Target, a thioesterase superfamily protein from Parafrankia sp. EUN1f: MTLVASPIATNPNGAVHGGVVSALIDHAMGTTAMTVMTARAAPVTATLNIDYLAPAVPPLTLRTTVLRHSQALVFMQTHVRSGERLVDVGTGTFVPRADYLLDPTEATDDLPAYYFAPRRFGD

Starting design, a 67-residue minibinder: SLSELFKILKKMDKEFFKVLKELGDKVEEILEVVIELTEDKLKQKVSIKVKDGTIKVPFEYPLSGSN

Predicted starting complex, target first:
């Protein structure tokens, strides 16, 4: 038995589990959405669709870009490559939720107000 | 494990959050987020459009003994 020091789960052929890839895609999209929205909005996932096209063998490169955005919605795409081979494609939509806090844990300093916006908007 | 991954992702969010706070109103949009995953590290590079051009914000976290 081996205690795993790495957070990355792979199958015996070295491919990263689809759930791990999904978590990375969701994270990358959430990061991308943070600054496209207004300062008082936290982005939350509305939809996420992922096509698993081939085994995701490291090294992996995930590239996330915005396809379209408005004040109501951010539409994004992620391409996942194993070397140069496209192995996963994700699309997702994120929406602003001004009454949602981003993760309030463990801010060591001031967090920007827009991540912890109270219900003052729309009074 | 997945829980360890989410711990690393929370650290990345926290560090990126500090960068956004420091940049403040200078940030216009995020152009691209690139994540590279190798056997021993997780890297993130965020390309940010600001008033005076584009900046790139790198993060790197080792996957073995990552603290």
């Amino acid at each position: 038995m081996t205690l795993v020091a790495s957070p990355i789960a792979t199958n015996p052929n070295g491919a990263v589990h689809g759930g791990v890839v999904s978590a990375l895609i969701d994270h990358a999209m959430g990061t991308t959405a943070m600054t496209v929205m207004t300062a008082r909005a936290a982005p939350v996932t509305a939809t996420l669709n992922i096509d698993y096209l081939a085994p995701a063998v490291p090294p992996l490169t995930l590239r996330t870009t915005v396809l379209r955005h408005s004040q109501a919605l951010v539409f994004m795409q992620t391409h996942v490559r194993s070397g140069e081979r496209l192995v996963d494609v994700g699309t997702g939509t994120f929406v602003p939720r001004a009454d949602y806090l981003l993760d309030p844990t463990e801010a060591t300093d001031d967090l920007p107000a827009y991540y912890f916006a109270p219900r003052r908007f729309g009074d | 494990s997945l829980s360890e991954l989410f711990k690393i992702l929370k650290k990345m969010d926290k560090e990126f959050f500090k960068v956004l706070k420091e940049l403040g109103d200078k940030v216009e949009e995020i152009l691209e987020v690139v994540i590279e995953l190798t056997e021993d590290k997780l890297k993130q590079k965020v390309s940010i459009k600001v008033k005076d051009g584009t900046i790139k914000v790198p993060f790197e976290y080792p996957l073995s003994g990552s603290n």

The site combines a helical surface running from target V20 to T35, a strand from L60 to T65, and loops carrying P7, I8, P58 and P59. The binder lays its first helix across the helical surface, where its D13 hydrogen-bonds to target H27. Its first strand pairs with the target's strand through the backbone of V33, I35 and L37, and its E32 forms a salt bridge with target R63.

All structures here, and all gains, losses and ties in binding, are computed rather than measured. Each candidate is made from and compared with the template, the best design so far.

## Candidate 1

The predicted verdict on F17L+E28M+E36L is greatly reduced binding. In the template, binder F17 rests against target P112, while E28 and E36 only graze the target. A smaller leucine at 17 might lose that packing, and the other mutations remove two surface charges. The candidate cannot be placed reliably on the target, however, so the cause stays open.

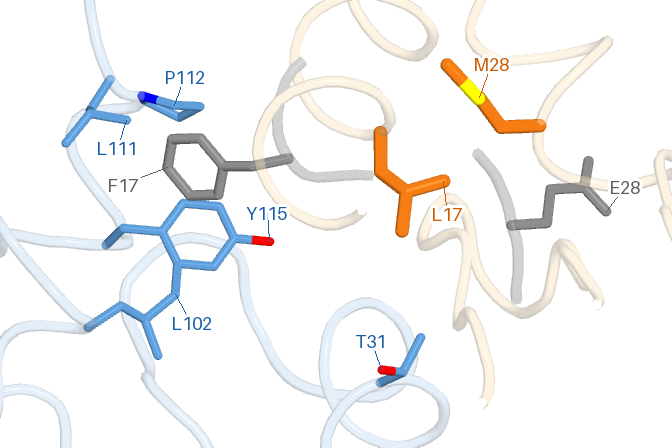
F17L and E28M laid onto the template's pose near target T31, L102, L111, P112 and Y115, with old side chains gray, new ones orange and target residues blue. Only one of the repeated predictions is pictured each time, with dashes for its possible hydrogen bonds; only those that persist from model to model count as bonds in the text.

## Candidate 2

Modeling suggests that, with D13Q+K26E, the binder loses affinity. Binder Q13 gives up the aspartate's hydrogen bond to target H27 and lies against M34 instead, while position 26 has no lasting contact either way. A new salt bridge from binder K21 to target E106 appears, but the backbone bond from binder I30 to target T35 goes. The longer, neutral glutamine plausibly suits the histidine less well.

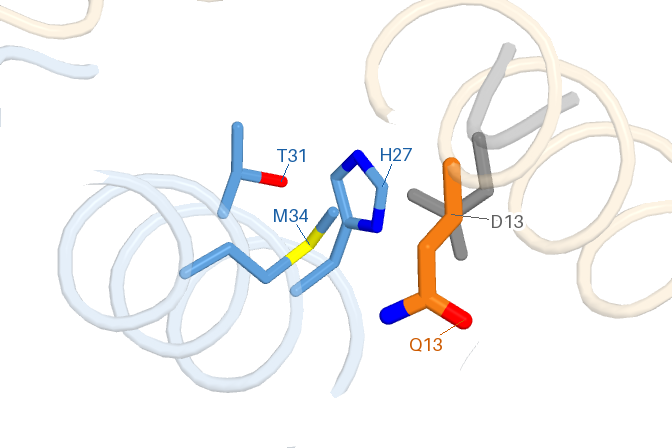
D13Q with target H27, T31 and M34.

## Candidate 3

Upon E36A+L63Q+S64L, the complex is predicted to form far less readily. Binder L63 normally covers target P7 and I8, whereas E36 and S64 are peripheral. A polar glutamine would be a poor cover for that nonpolar patch, but without a trustworthy model of the complex this is only a suspicion.

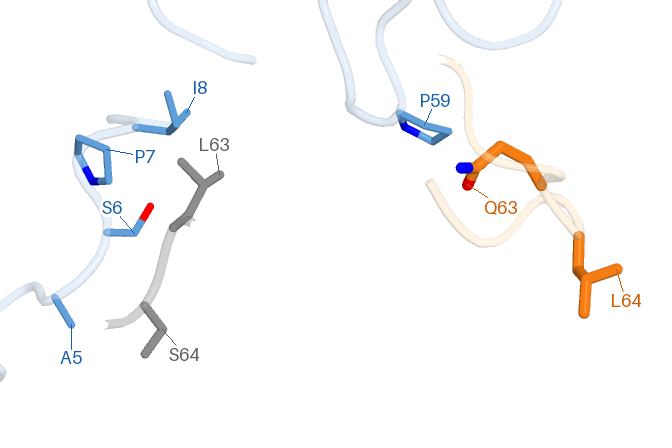
L63Q and S64L laid onto the template's pose, with target A5, S6, P7, I8 and P59.

## Candidate 4

F17H+K21M is expected to weaken binding. The ring at binder position 17 moves from target P112 to L102, and binder E32 loses its packing against target T65. Neither lysine nor methionine at 21 holds on to the target. The more polar histidine may be a poorer partner for these nonpolar residues, though the two mutations cannot be separated.

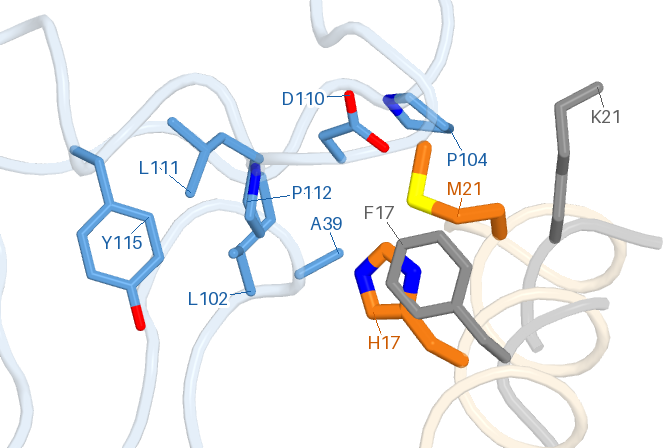
F17H and K21M with target A39, L102, P104, D110, L111, P112 and Y115.

## Candidate 5

After L20I+E32D+L37Q, the predicted affinity is much lower. All three positions work at the template's interface: binder L20 sits on target M34 and T35, E32 pairs with target R63, and L37 nestles against target I8 and L60. No dependable pose emerges. Glutamine at 37 is a chemical suspect, since it would put an amide between aliphatic side chains.

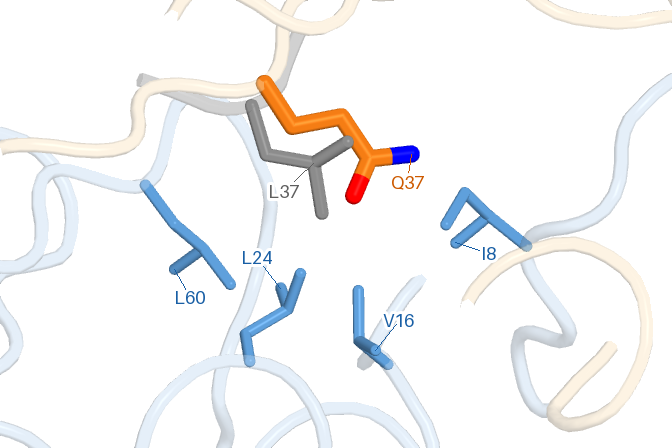
L37Q laid onto the template's pose, with target I8, V16, L24 and L60.

## Candidate 6

F6L+K21N+V33I sharply weakens binding in the model. Binder L6 only skims target A23, which the phenylalanine covered, and N21 makes only glancing contacts. Binder V33 fitted against target A28, T31 and T32 and bonded to the backbone of T64, whereas I33 keeps just T31, and the binder shifts. I suspect the extra methyl group crowds the strand pairing, although the lost ring at 6 could matter as much.

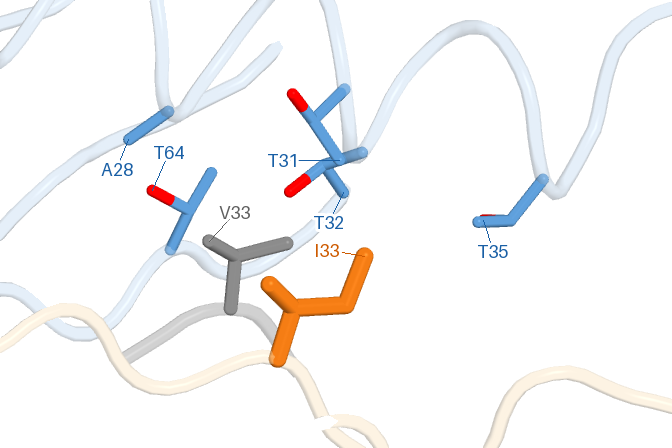
V33I with target A28, T31, T32, T35 and T64.

## Candidate 7

For L31I+E36D+G65A, the computed verdict is essentially unchanged binding. Binder positions 31 and 65 stay at the fringe of the interface. Binder D36 gains a hydrogen bond to target T61, with no evident net benefit, perhaps because an exposed bond must compete with water. The starting design remains the template.

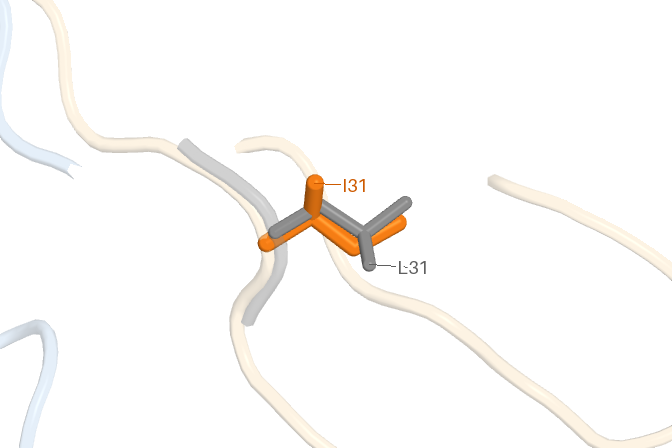
L31I, with no target residue near enough to be drawn.

## Candidate 8

Modeling suggests that L37V+Q44T costs the binder much of its affinity. Binder V37 keeps the backbone bond to target L60 and still meets target I8, but no longer packs against L60. Binder T44 drops the glutamine's hydrogen bond to target H27, and the pose moves. Both side chains are shorter, so lost reach is a reasonable reading, without saying which loss matters.

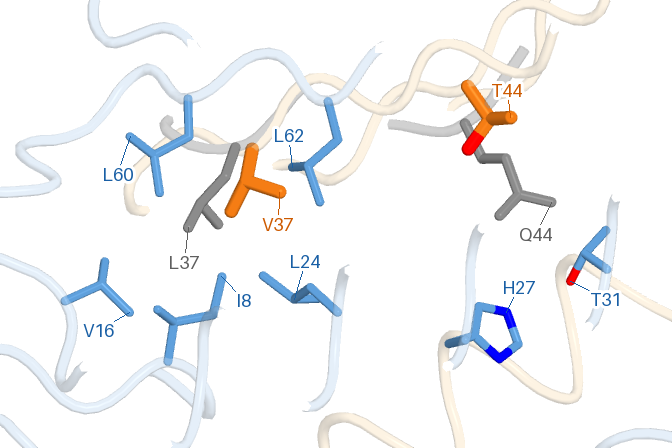
L37V and Q44T with target I8, V16, L24, H27, T31, L60 and L62.

## Candidate 9

Upon D13Q+K21N, the modeled complex forms much less readily. As in candidate 2, binder Q13 leaves target H27 for M34, and binder I8 comes off target P7. Binder N21 merely brushes target A39. The repeated result strengthens the case for aspartate at 13, but the contacts do not clearly explain why this loss is larger.

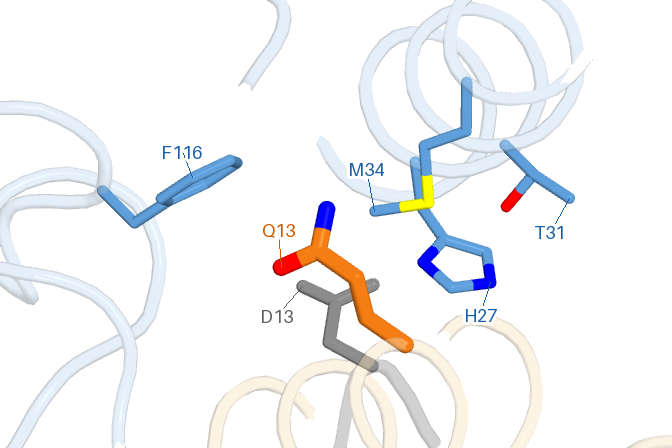
D13Q with target H27, T31, M34 and F116.

## Candidate 10

I8L+E36Y+L37I is expected to weaken binding. Binder L8 loses the isoleucine's contact with target P7. Yet Y36 now leans on target P59, and I37 adds target L24 while keeping the leucine's partners and backbone bond. The contacts therefore explain little, and they warn us that touching more of the target need not mean a better fit.

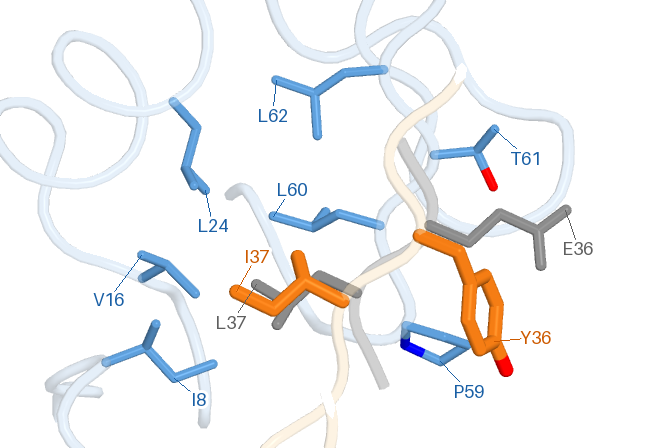
L37I and E36Y with target I8, V16, L24, P59, L60, T61 and L62.

## Candidate 11

After L5I+I30V+Q44M, the predicted affinity is higher. Binder position 5 moves from target V20 to P7. Binder V30 still packs against target T35, though without the backbone bond or the T32 contact, and M44 gives up the hydrogen bond to target H27.

The binder resettles, so that its F6 gains target L24 and H27 and its D13 gains a hydrogen bond to target T31. Better seating of the helix may outweigh the losses, though no single mutation can take the credit. The bond from position 44, also lost in candidate 8, appears dispensable here. This candidate becomes the template.

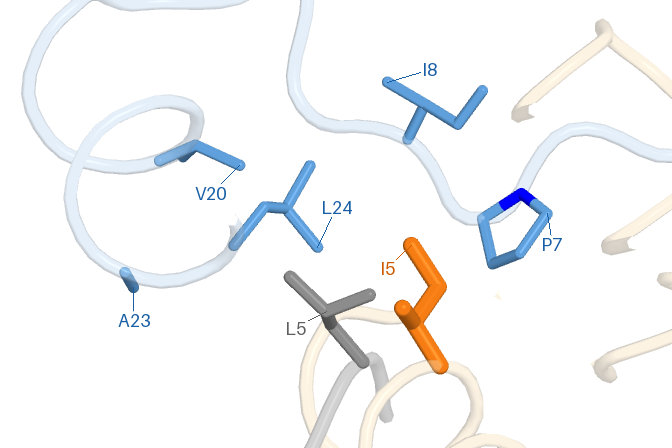
L5I with target P7, I8, V20, A23 and L24.

## Candidate 12

D13E+F17L greatly weakens predicted binding. Binder E13 keeps the charge but loses the hydrogen bonds to target H27 and T31, turning toward M34 as glutamine did. Binder L17 retains target M34 but not T35 or Y114, and in the shifted pose F6 comes off target L24 and H27. Length, and not just charge, seems important at 13, although the missing ring at 17 may contribute.

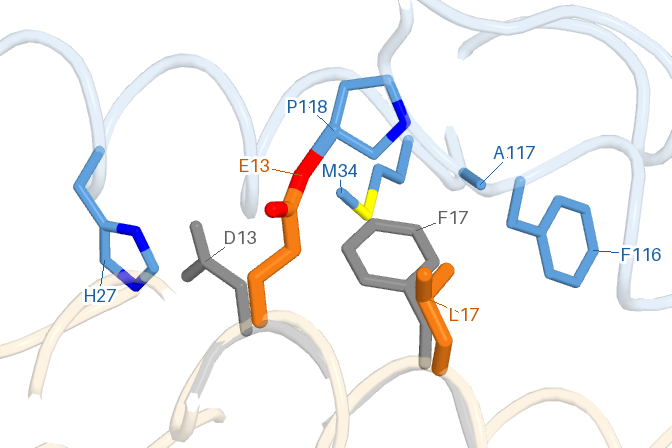
F17L and D13E with target H27, M34, F116, A117 and P118, the old binder laid onto the new pose.

## Candidate 13

The computed verdict on F16L+E32D is improved binding. Binder L16 sits on target M34, where the phenylalanine lay against T31 and T35. Binder D32 leaves target T65 but preserves the salt bridge to R63. The pose adjusts, and the smaller side chains may let helix and strand settle together more comfortably. E32D, also present in candidate 5, is evidently acceptable in this setting. Both mutations pass into the new template.

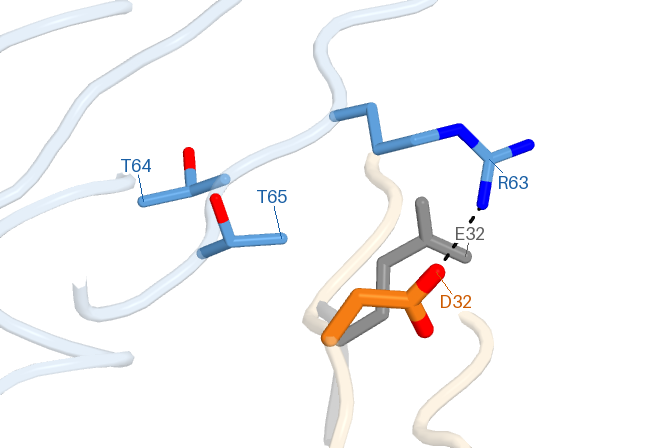
E32D with target R63, T64 and T65.

## Candidate 14

Modeling suggests that, with L9H+D13V, affinity falls steeply. Binder H9 stays against target H27 and hydrogen-bonds to both it and T31. Binder V13 still touches target T31 but cannot make the aspartate's bonds, and the pose changes. Supplying those bonds from a turn earlier in the helix apparently does not compensate, or the histidine carries a cost of its own.

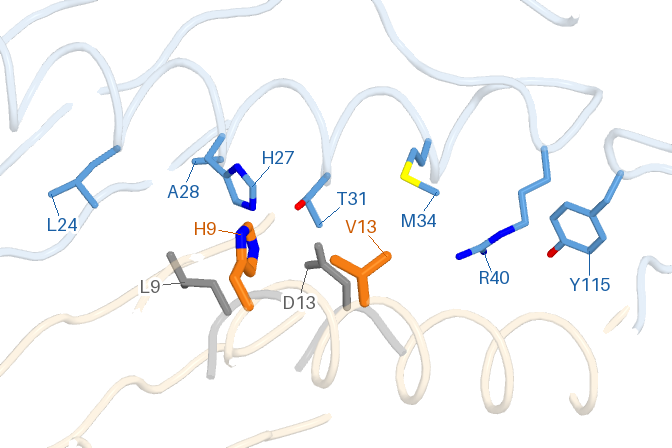
D13V and L9H with target L24, H27, A28, T31, M34, R40 and Y115.

## Candidate 15

Upon I5F+E39R, the complex is predicted to form far less readily. Binder I5, which in this template rests on target I8, becomes a ring lying against target L24. The binder shifts, its F6 loses L24, and its S1 loses the backbone bond to target P7. Position 39 stays marginal despite the reversed charge, so the likelier explanation is that the bulky ring dislodges the start of the helix.

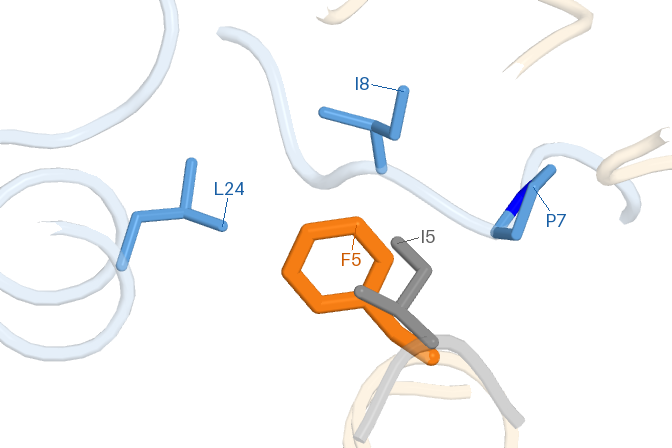
I5F with target P7, I8 and L24.

## Candidate 16

F17Y+T38I is expected to leave binding about as it is. Binder F17 now only grazes target M34, whereas Y17 reaches target A39 and P112. Binder I38 largely gives up the threonine's contact with target P59. These changes may cancel, or both may be minor. The template stays as it is.

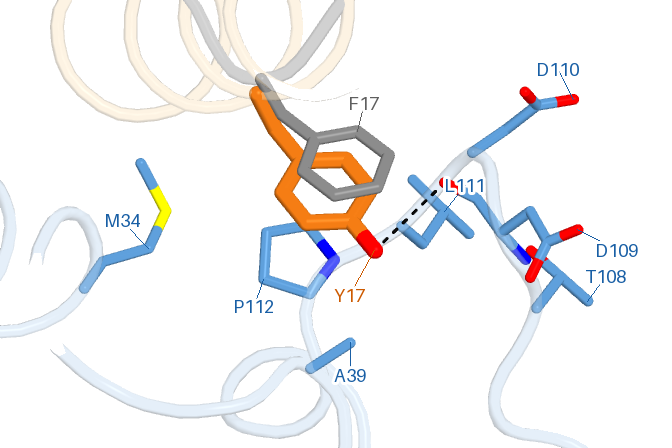
F17Y with target M34, A39, T108, D109, D110, L111 and P112.

## Candidate 17

After L20H+E36D, the modeled affinity is much lower. Binder H20 remains against target T35 and adds a hydrogen bond to its backbone, while D36 again bonds to target T61. Since E36D was tolerated in candidate 7, albeit on an earlier template, suspicion falls on the histidine. Partly burying a polar ring may cost more than its bond returns, though the contacts themselves show no damage.

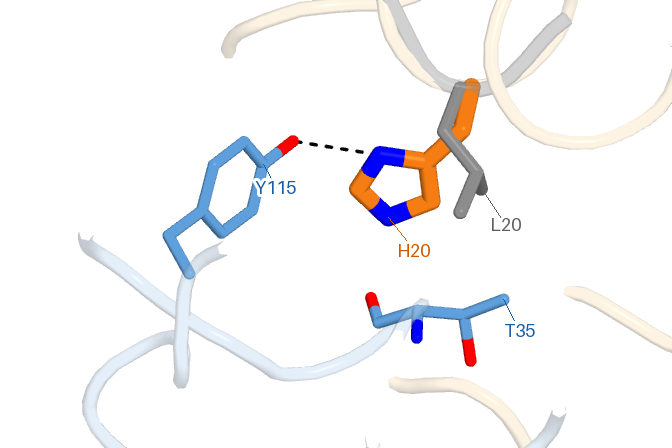
L20H with target T35 and Y115, the old binder laid onto the new pose.

## What the target wants

The best design is candidate 13, which carries L5I+F16L+I30V+E32D+Q44M. It is predicted to bind better than the starting design, with a confidently modeled interface.

Its sequence: SLSEIFKILKKMDKELFKVLKELGDKVEEVLDVVIELTEDKLKMKVSIKVKDGTIKVPFEYPLSGSN

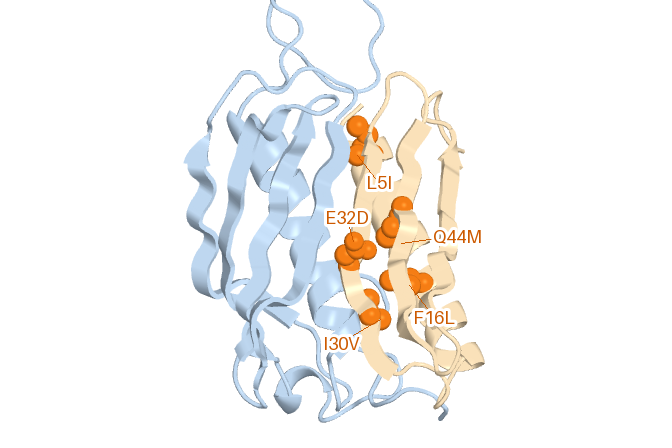
The whole final complex, with the target pale blue, the binder pale orange and the side chains that differ from the start as orange spheres.

The predictions favor a largely nonpolar helix face with a short polar anchor. Binder D13 hydrogen-bonds to target H27 and T31, and every candidate that replaces it fares worse, though always alongside another mutation. Around it, binder F6 covers target A23, L24 and H27, while leucines at 9, 16 and 20 meet target H27, M34 and T35 respectively. Binder L2 and I5 lie against target I8, and S1 and L63 hold target P7.

Along the strand, the models favor backbone pairing of binder V33, I35 and L37 with target T64, L62 and L60, a compact V30 against target T35, and an acid at 32 facing target R63. Tyrosine at binder position 17 appears tolerated, as does aspartate at 36.

Because mutations come in groups, the warnings are inferences. The predictions argue against a longer or nonpolar residue at binder position 13, a bulky ring at 5, extra bulk at 33, replacing L37, and polar side chains at 9, 20 or 63. Added hydrogen bonds do not reliably help, and both predicted gains come with modest substitutions that reseat the binder while keeping D13.